The target is a DUF2750 domain-containing protein from Thermomonosporaceae.

Target sequence: MTDLPQVHPTRRVRTPTGEIIQVDVGMADLVQALWAKGYTTLMCCQDAGEAIRGGATRIPPERWERYAAFYDGFAWLTMPVADMQRLVALTADLAEGNGWAPNIRIRPTGPTEFASLHFPARQIDEVIRRLDV

Starting minibinder: MRRKRRVYIVVNQLGEDVYMFNGELVEDGKVNWLTVILDKEEKEIIFILFYNGETTEKTYPSTLTEDEAYSLFLKLFLKIIKQ

Structure prediction before any mutation:
Amino acid sequence: MTDLPQVHPTRRVRTPTGEIIQVDVGMADLVQALWAKGYTTLMCCQDAGEAIRGGATRIPPERWERYAAFYDGFAWLTMPVADMQRLVALTADLAEGNGWAPNIRIRPTGPTEFASLHFPARQIDEVIRRLDV
Amino acid sequence: MRRKRRVYIVVNQLGEDVYMFNGELVEDGKVNWLTVILDKEEKEIIFILFYNGETTEKTYPSTLTEDEAYSLFLKLFLKIIKQ
Repeated sequence: MTDLPQVHPTRRVRTPTGEIIQVDVGMADLVQALWAKGYTTLMCCQDAGEAIRGGATRIPPERWERYAAFYDGFAWLTMPVADMQRLVALTADLAEGNGWAPNIRIRPTGPTEFASLHFPARQIDEVIRRLDV
Repeated sequence: MRRKRRVYIVVNQLGEDVYMFNGELVEDGKVNWLTVILDKEEKEIIFILFYNGETTEKTYPSTLTEDEAYSLFLKLFLKIIKQ
């Protein structure tokens, strides 16, 4: 979607393939740490609840309040299924009791599918520390 | 050389029994996409299509399971990408 409003401030970062993209400032260190460890990411957001309430979503407006509530305080990202499985395994102890919810679907056919994950935004720095081992 | 295109599918939850399936086709600088939301709490399925610059939204009553809704989403999205 090309015309969604920008809800969070962003900064420019360079991907491993040399492309310059805009990333939410709260997620920029994390995605760079992920890339440095060989993970691929597609999309990310520092607070998906704020994004939905602000209209940075394809969800119809009459549903924003209810669906945003599910994500309040949660960062969100997408990556290929294998990468997400590795990330979830690395962070399993952080996830316990903290509302992590990976949505991992493995399909043998069809278009490329990415897994999604939401996790507490307050845990972003701890995830970065786990990647730094 | 034929046209360049990228195709994505992303699946999310929006609640314990609320699922969102997103499919996006980027082709020659144009974006077309389909979003399907299965809201099992409200017993509805919502289709949102952005095609050739126009958005269409339809909501229907639904008792589909997550897997049934995903299969329907994929069937519809494959029609979009084959055009």

All structures and binding outcomes here are computed predictions; none has been measured.

## Mutant 1

Thr55→Glu changes a residue in the binder's fifth strand that has no lasting target contact. Versus the parent, here the starting design, the mutant is predicted to bind about equally well. Glu55 finds no partner either, and the change is dropped.

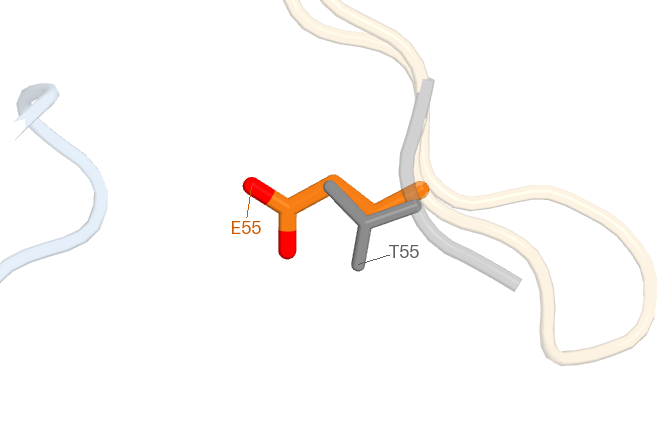
Thr55→Glu, old side chain gray and new orange, with no target residue (otherwise blue) near enough to draw. Each close-up shows one of several predicted models, with close polar atoms joined by dashes; the text follows the consensus of the predictions, so the two can differ.

## Mutant 2

Val10→Ile enlarges a first-strand residue resting against target Met43. The binder with this change is a comparable predicted hit to the parent. Ile10 also reaches target Leu42 and Thr78, without evident benefit, so Val10 stays.

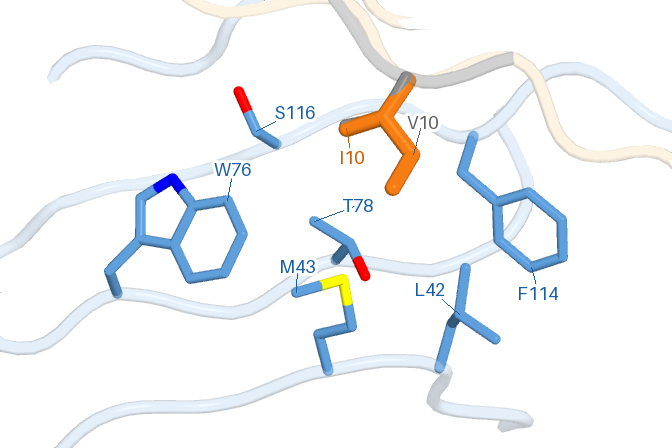
Val10→Ile among target Leu42, Met43 and Thr78.

## Mutant 3

Glu57→Arg reverses a fifth-strand charge lying against target Pro60 and near the like-charged Glu62. Predicted affinity is essentially unchanged. Arg57 forms a salt bridge to Glu62, but binder Val10 and Ile46 lose their packing with target Met43 and Arg63, perhaps offsetting it. Glu57 stays.

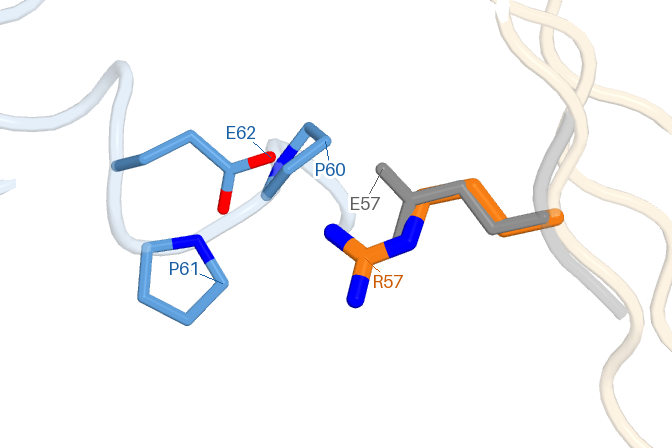
Glu57→Arg beside target Pro60 and Glu62.

## Mutant 4

Leu78→Glu puts a charge in the binder's helix, where leucine touches target Pro111. The binder is now predicted to bind more readily. Glu78 only grazes Pro111, while binder Asn12 and Tyr70 gain hydrogen bonds to target Trp76 and Arg107, respectively, so the benefit may be indirect. This mutant becomes the parent.

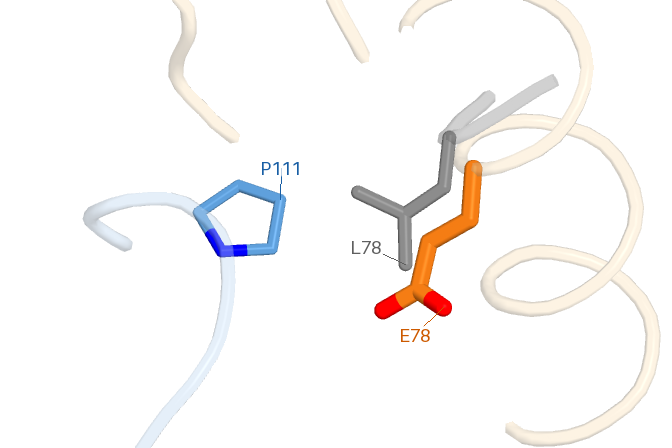
Leu78→Glu near target Pro111.

## Mutant 5

Glu66→Ile replaces the helix residue that forms a salt bridge with target Arg105. Computed affinity decreases relative to the parent. Ile66 makes no lasting contact, and binder Val10, Val11 and Phe77 lose some packing. Losing the charge pair probably loosens this side of the interface. Glu66 stays.

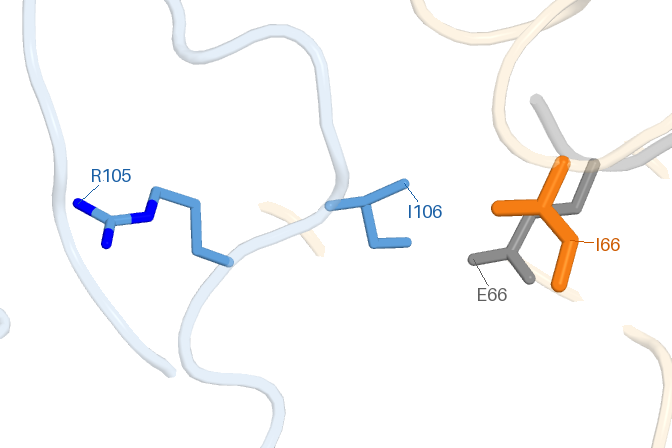
Glu66→Ile near target Arg105 and Ile106.

## Mutant 6

Ile48→Leu + Glu57→Thr alters fourth- and fifth-strand residues that both touch target Pro60. Versus the parent, the pair is predicted to bind about as well. Leu48 keeps that contact, while Thr57 gives up both Pro60 and the repulsion from target Glu62, effects that may cancel. The hydrogen bonds gained in mutant 4 disappear, which cautions against crediting them for that gain. Neither change is kept.

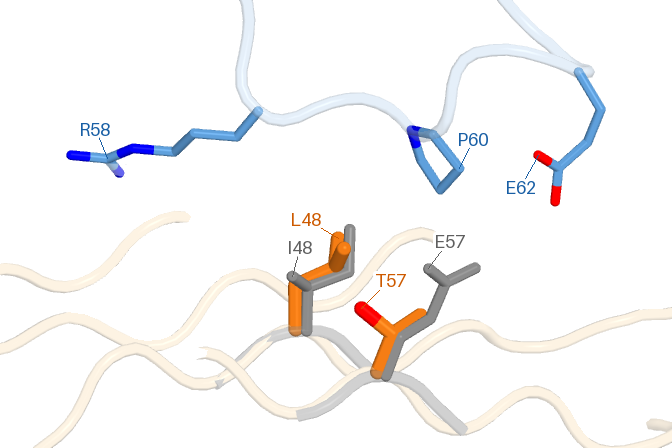
Ile48→Leu + Glu57→Thr around target Arg58, Pro60 and Glu62.

## Mutant 7

Glu57→Gln neutralizes the same binder acid beside target Pro60 and Glu62. Modelled affinity stays about level. Gln57 retains the proline contact and hydrogen-bonds to Glu62. Since arginine, threonine and glutamine all relieve the repulsion without a gain, it probably costs little. The parent stands.

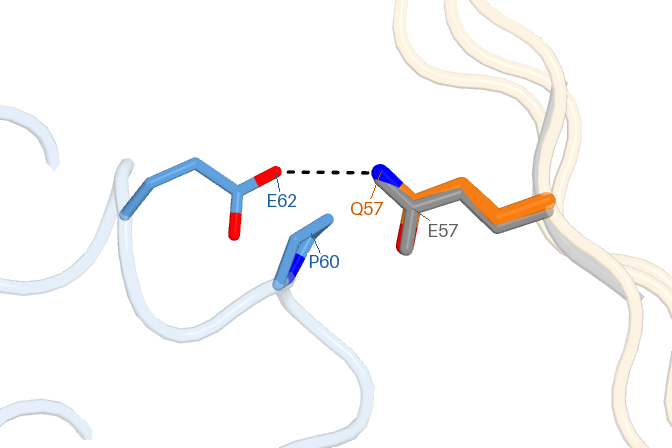
Glu57→Gln beside target Pro60 and Glu62.

## Mutant 8

Ile9→Lys + Asp39→Gln alters the first and third strands. Ile9 lies against target Pro111 and Glu113 and pairs its backbone with Thr112 and Phe114; Asp39 salt-bridges target Arg66 and hydrogen-bonds to Tyr67. The binder is now predicted to bind far less readily. It cannot be placed reliably on the target, so its new contacts are unknown. A charge in a packed site, a lost salt bridge, or both could be responsible. Both changes are discarded.

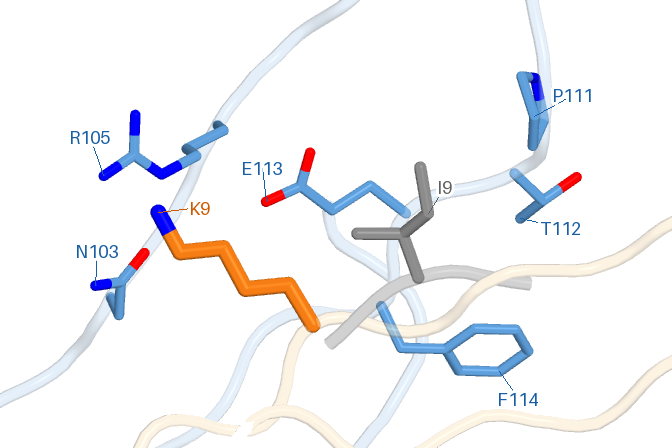
Ile9→Lys, laid onto the parent's pose, near target Pro111, Thr112, Glu113 and Phe114.

## Mutant 9

Tyr70→Phe removes the hydroxyl from a helix residue that leans on target Arg105 and Arg107 and hydrogen-bonds to Arg107 and Glu113. Predicted affinity roughly matches the parent's. Phe70 still touches both arginines, suggesting that the hydrogen bonds are dispensable. Tyr70 stays.

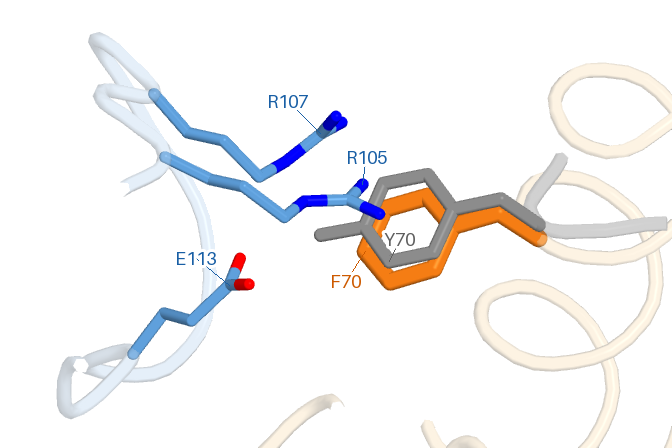
Tyr70→Phe beside target Arg105, Arg107 and Glu113.

## Mutant 10

Gln13→Pro + Phe50→Tyr alters the first and fourth strands. Gln13 touches target Phe70 and hydrogen-bonds through its backbone to Tyr71; Phe50 has no lasting target contact. Versus the parent, the pair is predicted to bind better. Pro13 preserves the glutamine's contacts, and Tyr50 reaches target Met1. Binder Val11 gains a backbone hydrogen bond to target Asn103, while binder Val10 takes over from Asn12 against target Trp76. Proline may hold the strand in a favorable shape, though this mutant cannot separate the two changes. Both carry forward.

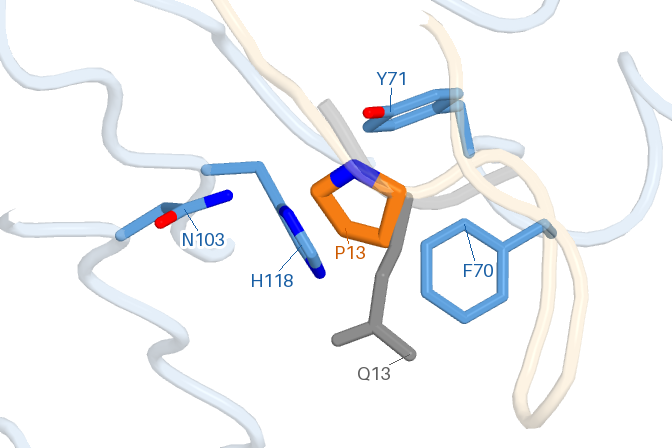
Gln13→Pro among target Phe70, Tyr71, Asn103 and His118.

## Mutant 11

Pro13→Ala removes the ring from the binder residue beside target Phe70 and Tyr71. The resulting binder is a weaker predicted hit than the parent. Ala13 keeps both contacts, but binder Val11 loses its backbone bond to target Asn103. This supports a role for proline itself, plausibly through backbone rigidity. Pro13 stays.

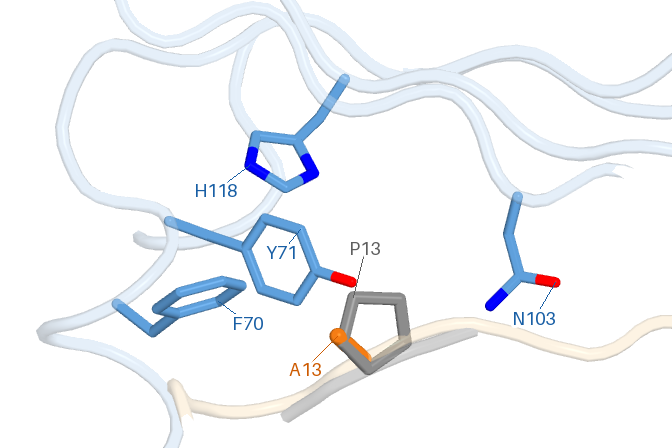
Pro13→Ala near target Phe70, Tyr71 and Asn103.

## Mutant 12

Ile9→Leu + Glu66→Tyr reshapes the strand residue lying along target Pro111 to Phe114 and replaces the helix acid paired with target Arg105. Predicted affinity is reduced. Leu9 keeps its packing but loses the backbone bond to target Thr112, and Tyr66 only brushes Arg105. The missing salt bridge fits mutant 5, although leucine may share the cost. Neither change is kept.

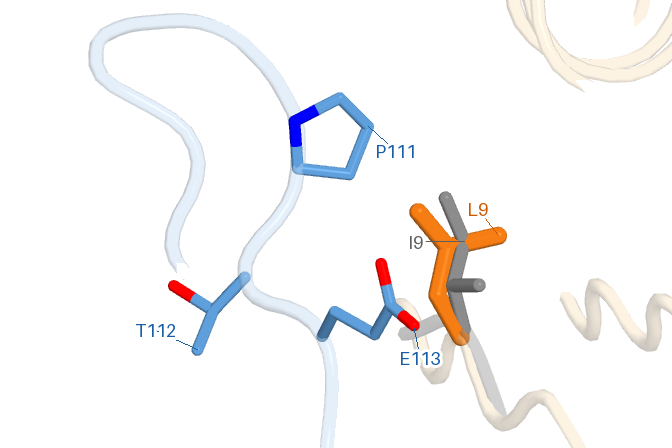
Ile9→Leu against target Pro111, Thr112 and Glu113.

## Mutant 13

Asn12→Thr + Glu42→Trp replaces a first-strand residue hydrogen-bonded to target Tyr71 and a loop residue touching target Arg66. The binder is expected to bind much as before. Thr12 meets target Trp76, and Trp42 lies against target Arg63 and Arg66. Binder Val10 loses Met43 and Trp76 on the target, possibly cancelling any gain. The parent stands.

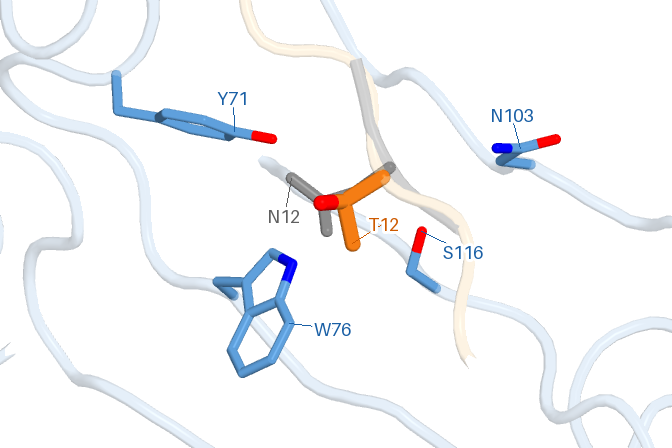
Asn12→Thr among target Tyr71, Trp76, Asn103 and Ser116.

## Mutant 14

Thr55→Glu recurs in a parent whose threonine just grazes target Met1. Computed affinity is on a par with the parent's. Glu55 again has no lasting contact, consistent with a peripheral position. Binder Val11 loses its bond to target Asn103, so that loss alone is unlikely to explain mutant 11. Thr55 stays.

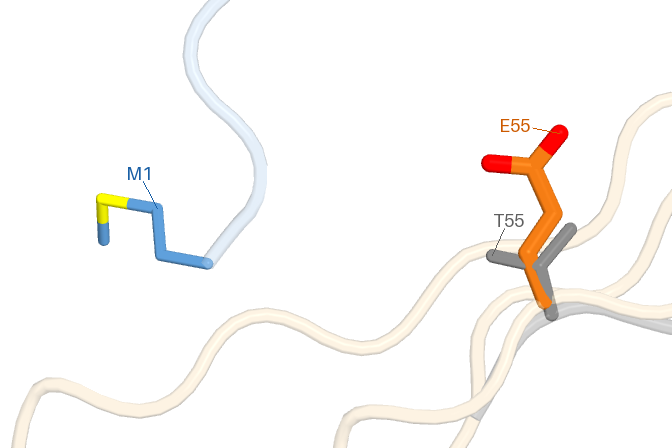
Thr55→Glu near target Met1.

## Mutant 15

Val11→Ala + Glu44→Gln alters the first and fourth strands. Val11 touches target Arg105 and bonds through its backbone to Asn103 and Ser116; Glu44 salt-bridges target Arg63. Versus the parent, predicted binding is about equal. Ala11 keeps only the Ser116 bond, and Gln44 hydrogen-bonds to Arg63. Binder Asp39 picks up a salt bridge to that arginine, which may compensate. Neither change is kept.

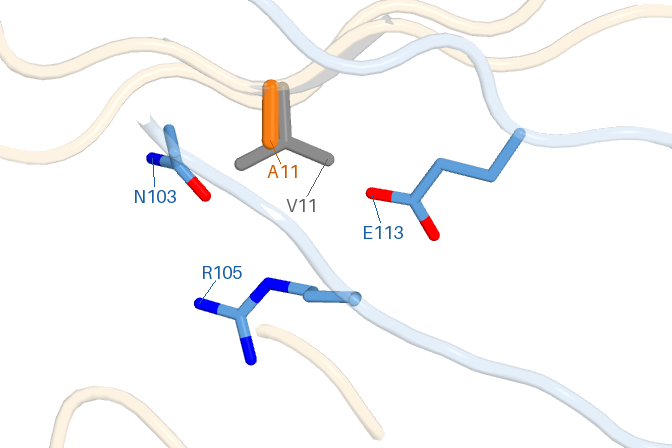
Val11→Ala near target Asn103, Arg105 and Glu113.

## Mutant 16

Met20→Ile puts a branched side chain in the second strand, where methionine touches target Ile59. This binder is a stronger predicted hit than the parent. Ile20 contacts both Ile59 and Tyr67 of the target, while binder Asn12 trades its hydrogen bond to target Tyr71 for bonds to Trp76 and Ser116. Isoleucine suits strands and is less flexible than methionine, so it may fit this hydrophobic patch more firmly. The change carries forward.

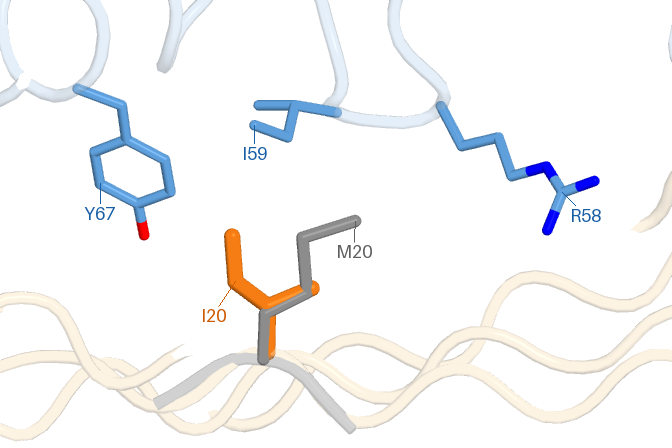
Met20→Ile beside target Arg58, Ile59 and Tyr67.

## Mutant 17

Tyr70→Asp puts an acid in the binder's helix, where tyrosine hydrogen-bonds to target Arg107 and Glu113. Predicted affinity is little changed. Asp70 forms salt bridges with target Arg105 and Arg107, while binder Ile9 replaces Leu74 against Arg107. The charge pairs may simply make up for the tyrosine's lost contacts. Tyr70 stays.

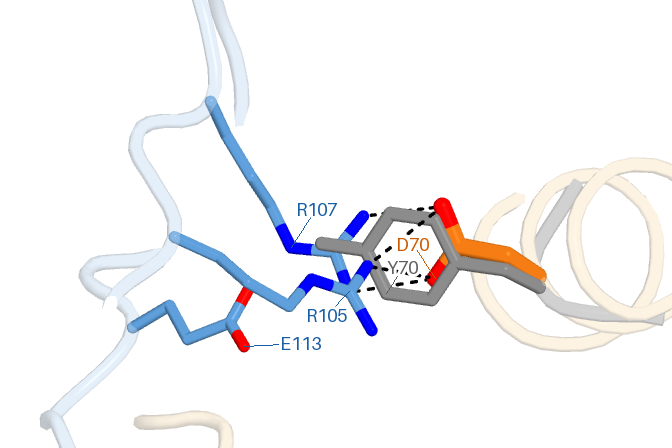
Tyr70→Asp beside target Arg105, Arg107 and Glu113.

## What the predictions favor

The best design is mutant 16, carrying Gln13→Pro + Met20→Ile + Phe50→Tyr + Leu78→Glu. It is predicted to bind far better than the start, with a confidently modelled interface.

Final sequence: MRRKRRVYIVVNPLGEDVYIFNGELVEDGKVNWLTVILDKEEKEIIFILYYNGETTEKTYPSTLTEDEAYSLFLKLFEKIIKQ

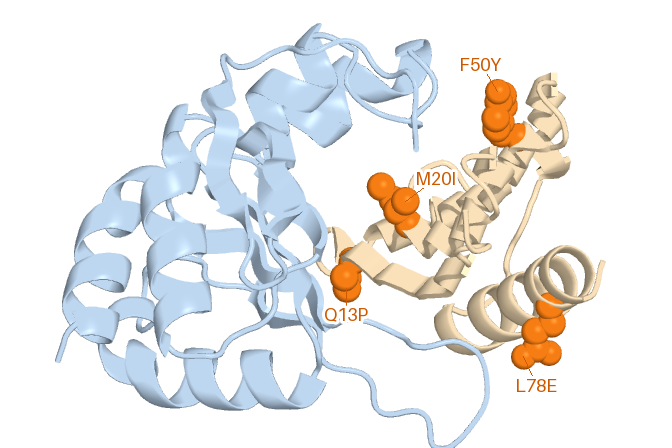
The final complex, target pale blue and binder pale orange, with side chains that differ from the start as orange spheres.

The predictions favor a first strand that pairs its backbone with target Thr112 and Phe114, with isoleucine at binder position 9 and proline rather than alanine at 13. Hydrophobic binder residues Leu14, Val18, Ile20 and Ile37 cover the patch around target Ile59 and Tyr67, where isoleucine at 20 outperforms methionine.

Around this core, binder acids meet target arginines: Glu66 pairs with Arg105, Glu24 with Arg58, and Asp39, Glu41 and Glu44 with the Arg63 and Arg66 patch. Glutamate is also preferred to leucine at binder position 78, though its own contacts do not explain why. Binder Tyr50 is never tested alone.

The predictions argue against replacing binder Glu66 with a hydrophobic or aromatic residue and, most strongly, against combining lysine at 9 with glutamine at 39. The changes tried at binder positions 10, 55, 57 and 70 make little difference to predicted affinity, even when they add packing or salt bridges.